# Fitting a minibinder to a Luteibacter NTF2 family protein

The site on this nuclear transport factor 2 (NTF2) family protein from Luteibacter mixes nonpolar and aromatic side chains with arginines and aspartates. A binder has to cover the greasy surface without burying charged groups away from water and leaving them unpaired. The binding effects and structures described here come from computation, not from measurement.

Target sequence: MKLRNVFLSAAVFLGFAGMAHAATAEADALKTVNDFLQDITRRDKAAMLASAVPHMEILSARKSAEGGLRRLTIEQLVDLIAAQPPGKMVQTLHNPIVHVDNDLAVVWSPYTWTLDGHFSHCASESFNLLKLNGKWVMVSVVDTARDDEKTCSG

Starting binder, 66 residues: DDDDDDDDEEYEEIRRFYSLLAPFIDEDELEFDLSDPDFIKENGNPDELRKYLQRLFRRNIFGADQ

Modelled complex:
């Protein structure tokens, strides 16, 4: 009854636990955004709404909008996405930048939007998130857009 | 016969898509009255109306063509 059972099991158990990839707050905030973009592609209304606070605004500068500012709520976006004719919508982020301080996260990225693999537009987007009750949720989104691939920054 | 049921559902989908877009569209940019169900049913092929609404969607929601 000697050294046989001293440390062998504990070291192996802790070693495997130590091999698990620790999720960072930055990775978790980025995952929230990437999951939302996948939910757009799936047209999953409930999942898209669950990623944001109620009535989250999505804001863009548009010359045709009143005062040059287009205001869109997450509810309006979800309904517009679901109403689209058949076609695979994909938003791809290009080298996103993530900043986190405590319960605040910002995910900024250039992106490309395609429909059935064909270029629709590109832009830059800023997703603003808060960690509420242990969960990252989007609280605002702002973007700009271009429709000329030559001007895309990604 | 097929016209009655399928057309009604297609035109209701088109009207619903337009109603979702309408807050973002300047009425002076509209080529025809998409809020009038009689006009849509009498004057529109559903596939062409969908394509038109998709162009309005990309322009006014995504800013394509700006």
């Amino acid at each position: 009854m000697k050294l046989r059972n001293v440390f062998l099991s504990a070291a192996v158990f802790l070693g495997f636990a130590g091999m698990a990839h620790a999720a960072t707050a930055e990775a978790d905030a980025l995952k929230t955004v990437n999951d939302f973009l996948q939910d757009i592609t799936r047209r999953d209304k409930a999942a898209m709404l669950a990623s944001a606070v109620p009535h989250m605004e999505i804001l863009s500068a548009r010359k045709s909008a009143e005062g040059g500012l287009r205001r869109l709520t997450i509810e309006q976006l979800v309904d517009l996405i679901a109403a689209q004719p058949p076609g695979k919508m994909v938003q791809t982020l290009h080298n996103p930048i993530v900043h986190v301080d405590n319960d605040l996260a910002v995910v900024w990225s250039p992106y490309t939007w395609t429909l059935d693999g064909h270029f629709s537009h590109c832009a830059s987007e800023s997703f603003n998130l808060l960690k509420l009750n242990g969960k990252w949720v989007m609280v605002s989104v702002v973007d700009t857009a271009r429709d000329d691939e030559k001007t895309c920054s990604g | 016969d097929d016209d009655d049921d399928d057309d009604d559902e297609e035109y209701e989908e088109i009207r619903r898509f337009y109603s979702l877009l309408a807050p973002f569209i300047d009425e002076d940019e509209l080529e025809f009255d998409l809020s009038d169900p009689d006009f849509i049913k009498e004057n529109g092929n559903p596939d062409e109306l969908r394509k038109y609404l998709q162009r309005l969607f990309r322009r006014n929601i995504f800013g394509a063509d700006q």

Each mutant is built on the current lead, initially the starting binder, and compared with it. Edits carry forward only when the mutant is predicted to be better.

## 1. Leu20 to Met and Asp65 to Ser

Binder Leu20, in helix 1, rests on target Asp79 and Leu80. Binder Asp65, in the tail loop, lies near the like charge of target Asp147. The mutant is dropped, with weaker predicted binding. Met20 also reaches target Ala83 and Ser65 removes the charge, so the contacts do not explain the loss.

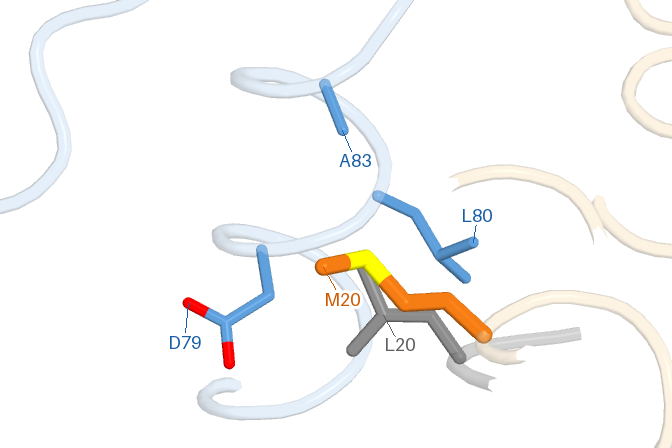
Leu20 to Met beside target Asp79, Leu80 and Ala83, with the old side chain gray, the new one orange and target residues blue. Here and below, any dashes link polar atoms that lie close in one sampled model; the description keeps to bonds found in a majority of the models.

## 2. Phe32 to Tyr and Phe62 to Leu

Binder loop residue Phe32 has no lasting target contact. Phe62, in the tail, lies against target Trp113 and His121, and its backbone hydrogen-bonds to target Arg62. The mutant is predicted to gain affinity and becomes the current lead.

Leu62 keeps those contacts, while binder Gly63 and Ala64 now meet target His121. The smaller side chain may let the tail settle closer, although Tyr32, still without a steady contact, could contribute indirectly.

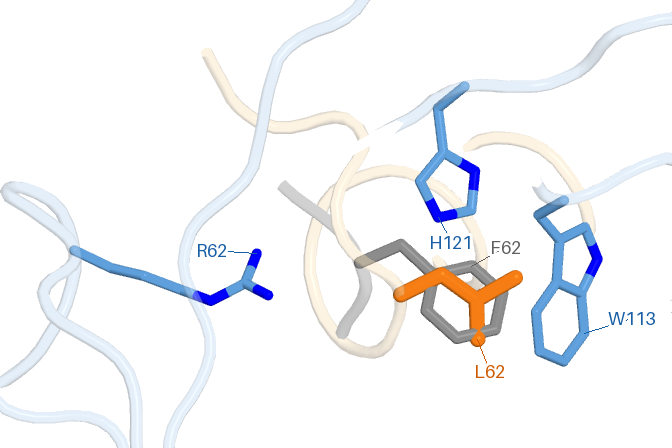
Phe62 to Leu with target Arg62, Trp113 and His121.

## 3. Leu20 to Asn and Leu62 to Gln

Binder Leu20 covers target Asp79 and Leu80, and binder Leu62 covers target Trp113 and His121. The pair of edits is likely to be strongly detrimental to binding. Asn20 keeps its neighbors, while Gln62 hydrogen-bonds to His121 but loses Trp113 and the backbone bond to target Arg62. Polar amides probably make poor substitutes for leucine on these surfaces.

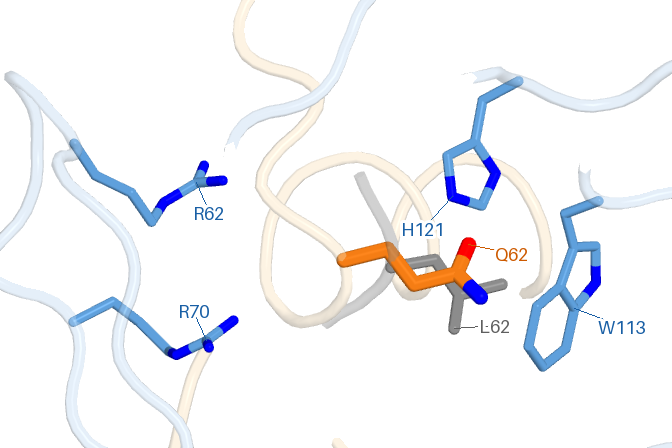
Leu62 to Gln with target Arg62, Arg70, Trp113 and His121.

## 4. Phe17 to Ala and Phe24 to Leu

In binder helix 1, Phe17 now only grazes target Leu80, Ala83, Gln84 and Pro85, while Phe24 spans target Arg70, Leu72 and Gln76. Predicted binding is worse than for the current lead. Ala17 just brushes Ala83 and Leu24 holds only Leu72, suggesting that the smaller side chains cover too little.

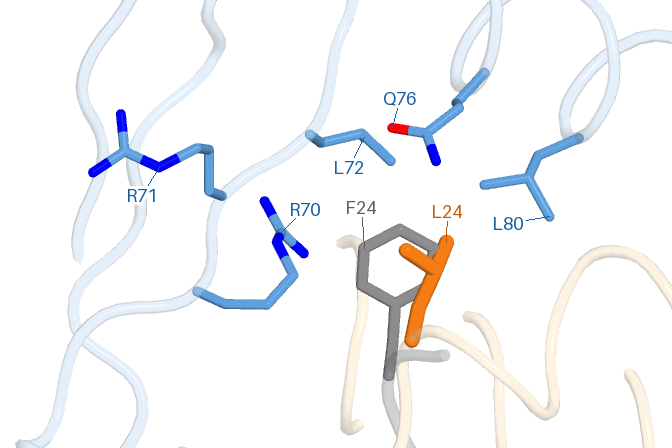
Phe24 to Leu with target Arg70, Leu72 and Gln76.

## 5. Phe57 to Thr and Ile61 to Glu

In binder helix 3, Phe57 contacts target Leu80 and Gln84. Ile61 contacts target Leu72 and Leu80, with a backbone hydrogen bond to target Arg70. With these edits, the modelled complex appears far less stable. The binder cannot be placed reliably, plausibly because a small polar group and a charge replace the nonpolar cover over Leu80.

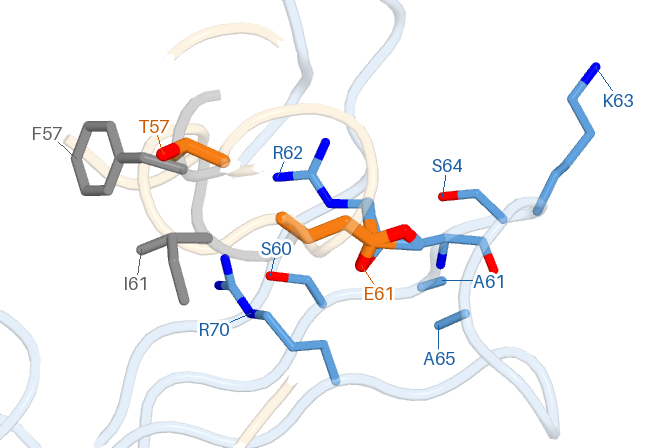
Ile61 to Glu and Phe57 to Thr with target Arg62, Ser64 and Arg70.

## 6. Phe24 to Lys and Arg58 to Glu

Binder Phe24 spans target Arg70, Leu72 and Gln76, and Arg58 in helix 3 hydrogen-bonds to the backbone of target Ser120. The edits are expected to lower affinity sharply. Glu58 stays against Ser120. Lys24 bonds to the backbone of target Arg71 but gives up Arg70 and Gln76. Trading a broad ring for a positive charge near arginines is a plausible cost.

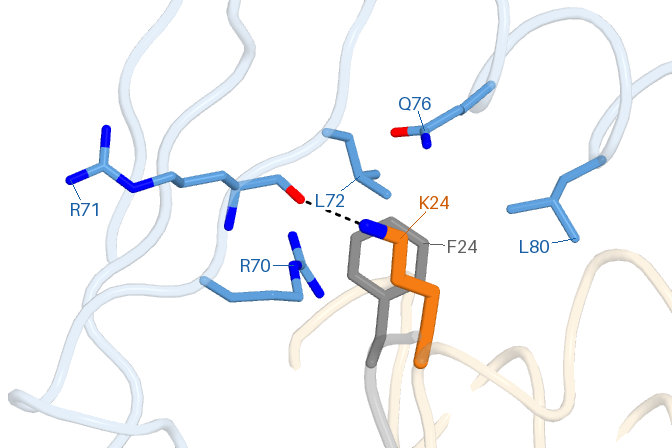
Phe24 to Lys with target Arg70, Arg71, Leu72 and Gln76.

## 7. Arg50 to Met and Asp65 to Pro

In the current lead, Arg50 of helix 3 has no persistent target contact, and Asp65 forms a salt bridge with target Arg62. This mutant is a keeper, predicted to bind better, and takes the lead.

Met50 meets target Pro85, and Pro65 lies against target Asp148 and Glu149. New nonpolar contact and a stiffer tail may together outweigh the lost salt bridge. Removing the charge alone seems an incomplete explanation, since the Ser65 mutant fares worse.

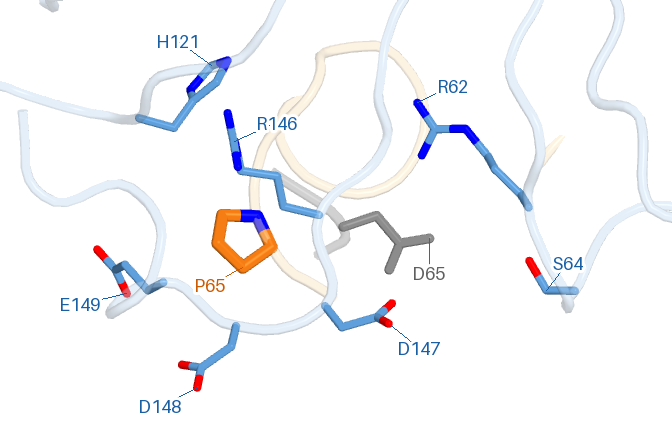
Asp65 to Pro with target Arg62, Asp147, Asp148 and Glu149.

## 8. Phe17 to Leu and Arg58 to Glu

Binder Phe17 now contacts target Leu80, Ala83 and Gln84, while Arg58 only skims target Ser120. The mutant is predicted to gain affinity, and both edits carry forward.

Leu17 keeps only Ala83. Glu58 hydrogen-bonds to Ser120 and lies against target His121, while binder Gln54 reaches target Leu115 and Phe57 reaches target Ile81. Helix 3 may be seating more closely. Because Glu58 also appears in mutant 6, that loss points more toward Lys24.

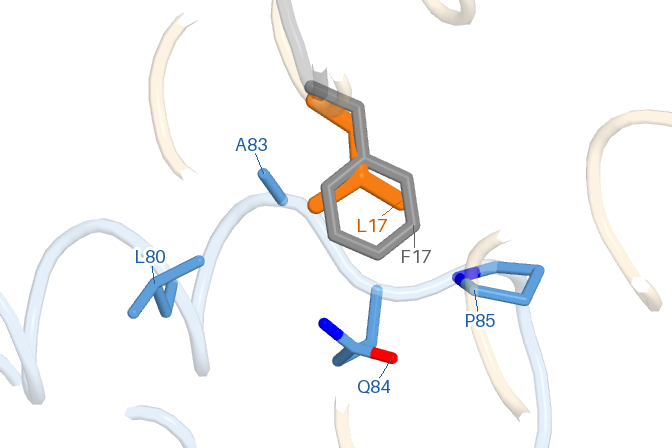
Phe17 to Leu with target Leu80, Ala83, Gln84 and Pro85.

## 9. Leu21 to Val and Phe57 to Trp

Binder Leu21, in helix 1, touches target Leu80, and Phe57 sits against target Leu80, Ile81 and Gln84. The combination is likely to be very harmful to binding. No dependable arrangement emerges. Valine may fall short of Leu80, tryptophan may crowd it, or both.

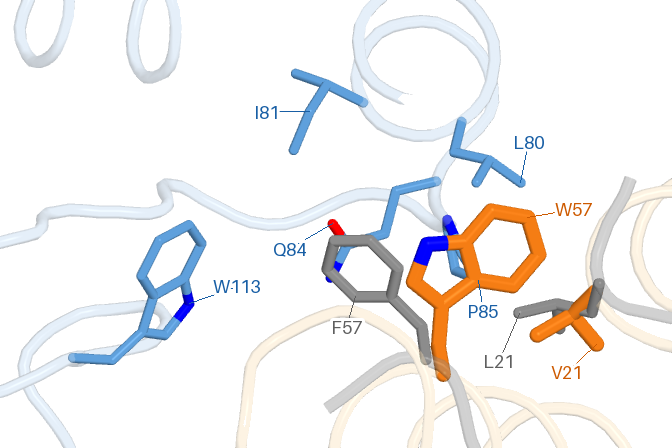
Phe57 to Trp and Leu21 to Val with target Leu80, Ile81 and Gln84.

## 10. Asp1 to Ser and Ser19 to Arg

Neither Asp1, at the binder's N terminus, nor Ser19, in helix 1, holds a target contact. Predicted binding is about equal to that of the current lead. The replacements make no lasting contact either, which probably explains why the charge changes matter little.

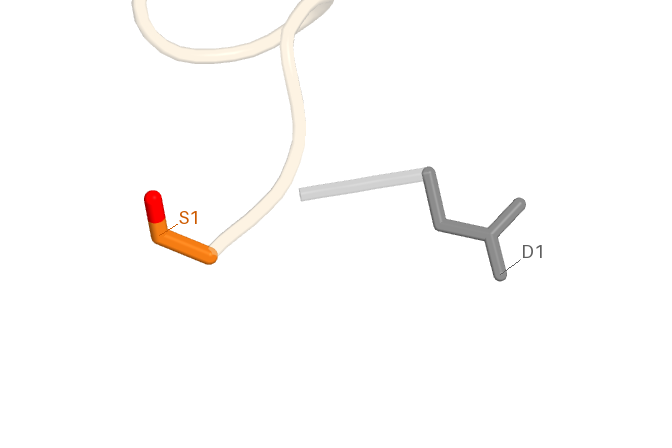
Asp1 to Ser, with the old binder overlaid on the new pose and no target residue close enough to draw.

## 11. Glu58 to Tyr and Ala64 to Ser

Binder Glu58 hydrogen-bonds to target Ser120, and both it and the tail's Ala64 touch target His121. The modelled complex appears about as stable as the current lead's. Ser64 keeps His121, and Tyr58 adds a hydrogen bond and packing with target Trp113. Binder contacts with target Ala83, Ile81 and Leu115 disappear, perhaps cancelling the gain.

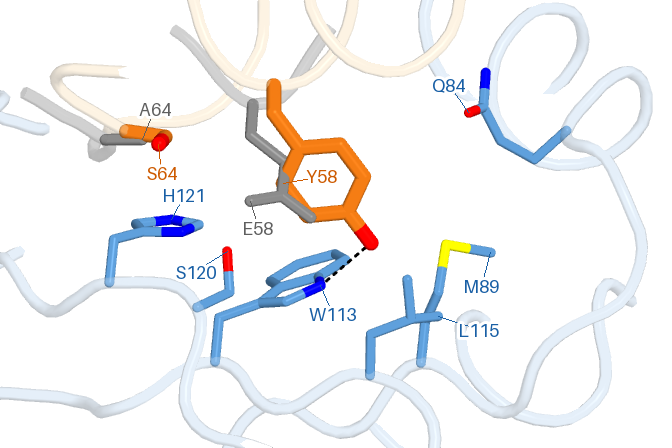
Glu58 to Tyr and Ala64 to Ser with target Trp113, Ser120 and His121.

## 12. Leu21 to Lys and Phe57 to Tyr

Binder Leu21 and Phe57 share target Leu80, with Phe57 also meeting target Ile81 and Gln84. The edits are expected to reduce affinity greatly. The model settles on no trustworthy pose. Burying either an amine or a hydroxyl in this nonpolar patch could be costly.

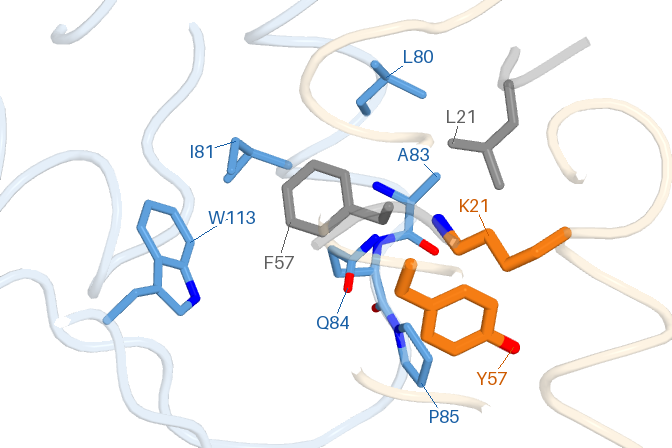
Phe57 to Tyr and Leu21 to Lys with target Leu80, Ile81 and Gln84.

## 13. Glu13 to Ala and Glu58 to Tyr

Glu13, in binder helix 1, has no steady partner, while Glu58 engages target Ser120 and His121. The prediction is no real gain or loss. Ala13 stays uninvolved. Tyr58 again reaches target Trp113 as contacts with target Ile81 and Leu115 fade, suggesting an even trade.

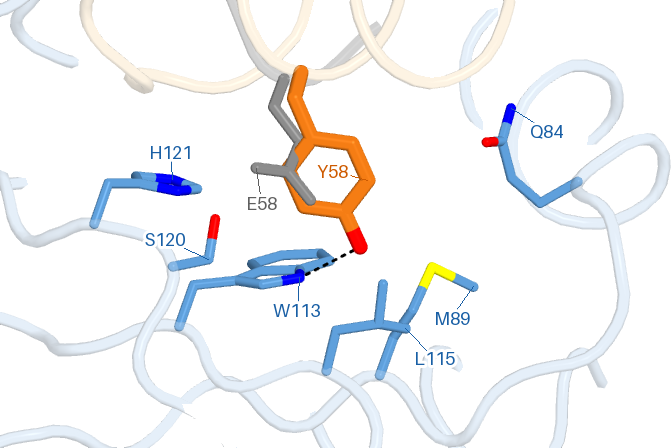
Glu58 to Tyr with target Trp113, Leu115, Ser120 and His121.

## 14. Gln54 to Phe and Ile61 to Ala

Binder Gln54, in helix 3, touches target Pro85 and Leu115. Ile61 touches target Leu80 and bonds through its backbone to target Arg70. The mutant is predicted to lose much of its affinity. Its position on the target is uncertain. Alanine may leave a gap over Leu80, or the added ring may not fit.

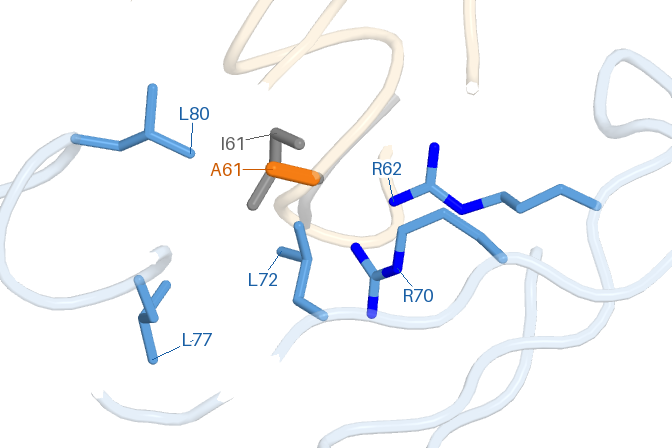
Ile61 to Ala with target Arg70, Leu72 and Leu80.

## 15. Phe57 to Leu and Gln66 to Tyr

Binder Phe57 contacts target Leu80, Ile81 and Gln84, while the terminal Gln66 grazes target Arg146. The edits are likely to be highly detrimental to binding. Tyr66 only brushes target Asp147, and Leu57 no longer reaches Ile81. Position 57 is the likelier cause, suggesting that it needs shape as well as hydrophobicity.

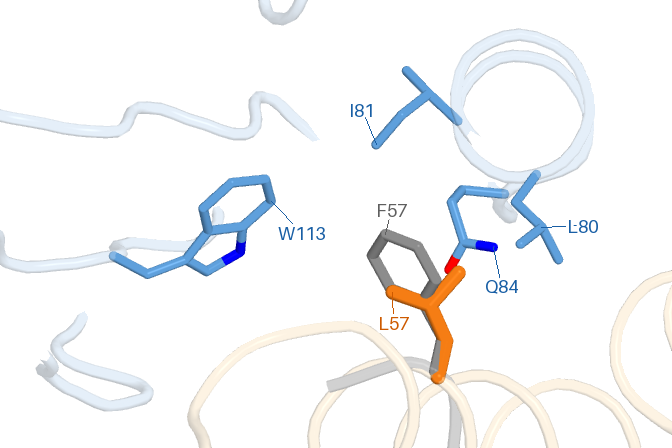
Phe57 to Leu with target Leu80, Ile81 and Gln84.

## 16. Glu58 to Tyr and Leu62 to Met

Binder Glu58 engages target Ser120 and His121, and Leu62 rests on target Trp113 and His121. In the prediction, the mutant and the current lead are roughly equivalent. Tyr58 repeats its trade, and Met62 preserves leucine's contacts, including the backbone bond to target Arg62. Another flexible nonpolar chain seems to serve here.

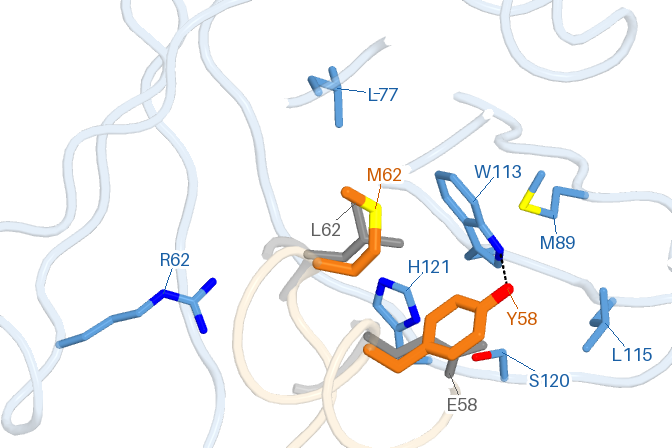
Glu58 to Tyr and Leu62 to Met with target Arg62, Trp113 and His121.

## 17. Leu17 to Ser and Leu20 to Phe

Binder Leu17 touches target Ala83, and Leu20 touches target Asp79 and Leu80. The modelled complex appears less stable with these edits. Phe20 extends to Ala83, which Ser17 hardly reaches. Serine may offer too little nonpolar surface, or the larger ring may fit less well.

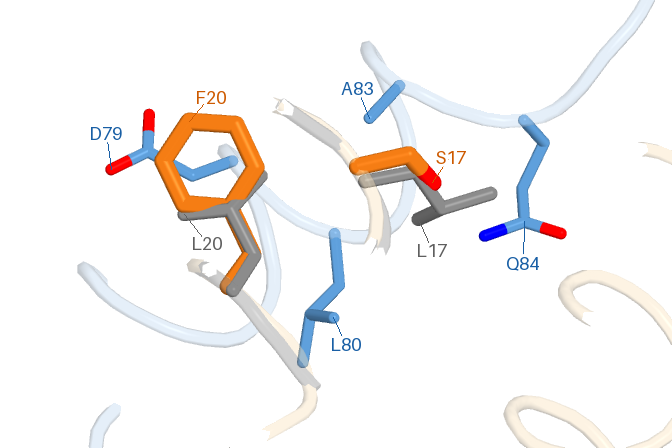
Leu20 to Phe and Leu17 to Ser with target Asp79, Leu80 and Ala83.

## 18. Phe57 to Met and Ala64 to Ile

Binder Phe57 lies against target Leu80, Ile81 and Gln84, and Ala64 against target His121. The edits are expected to lower affinity steeply. The binder shifts, Met57 loses Ile81, Ile64 loses His121, and helix 3 leaves target Pro85. Losing the ring or crowding the tail could each cause this movement.

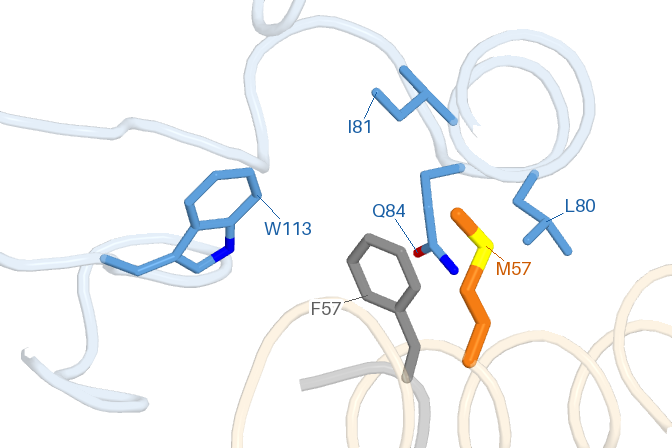
Phe57 to Met with target Leu80, Ile81 and Gln84.

## 19. Leu17 to Tyr and Phe24 to Leu

Binder Leu17 touches target Ala83, while Phe24 spans target Arg70, Leu72 and Gln76. The mutant is dropped, with far weaker predicted binding. Tyr17 adds contact with target Leu80 and a hydrogen bond to target Gln84, but Leu24 again holds only Leu72. The new contacts apparently do not make up for the missing ring.

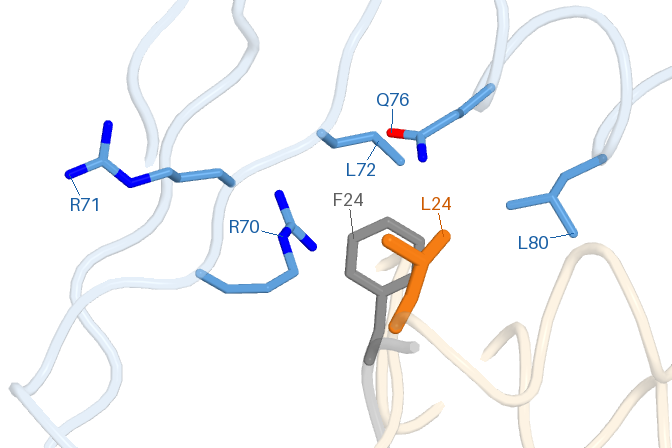
Phe24 to Leu with target Arg70, Leu72 and Gln76.

## What this target wants from a binder

The best design is mutant 8, predicted to bind far better than the start, with a confidently modelled interface. It carries Phe17 to Leu, Phe32 to Tyr, Arg50 to Met, Arg58 to Glu, Phe62 to Leu and Asp65 to Pro.

Final binder: DDDDDDDDEEYEEIRRLYSLLAPFIDEDELEYDLSDPDFIKENGNPDELMKYLQRLFERNILGAPQ

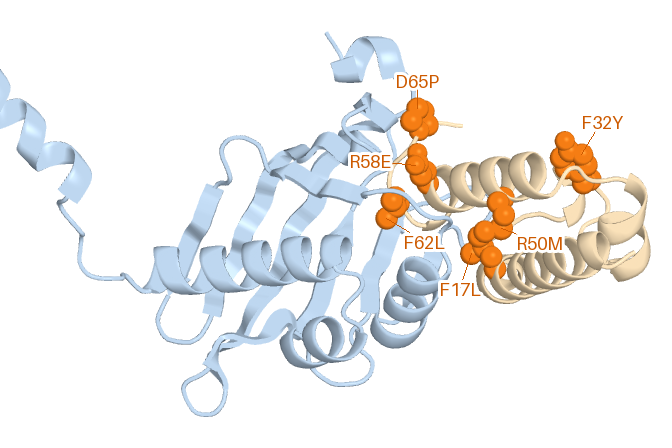
The final complex, with the target pale blue, the binder pale orange and side chains that differ from the start as orange spheres.

Because the edits come in pairs, single-position preferences are inferences. The predictions favor nonpolar cover over target Leu80, supplied by binder Leu20, Leu21, Phe57 and Ile61. Every mutant replacing Phe57 fares far worse, whether the substitute is smaller, larger or more polar. Binder Phe24 also seems to need its ring to span target Arg70, Leu72 and Gln76.

Around this core, the predictions favor leucine at binder position 17 and methionine at 50, with Glu or Tyr at 58 beside target Ser120 and His121. In the tail they favor Leu or Met at 62 against target Trp113, a small residue at 64 and proline at 65. Backbone hydrogen bonds from binder residues 59 to 63 engage target Arg62, Arg70, Tyr111 and Arg146.

The predictions argue against shrinking the core side chains or making them polar or charged, even when the exchange adds a contact or a hydrogen bond.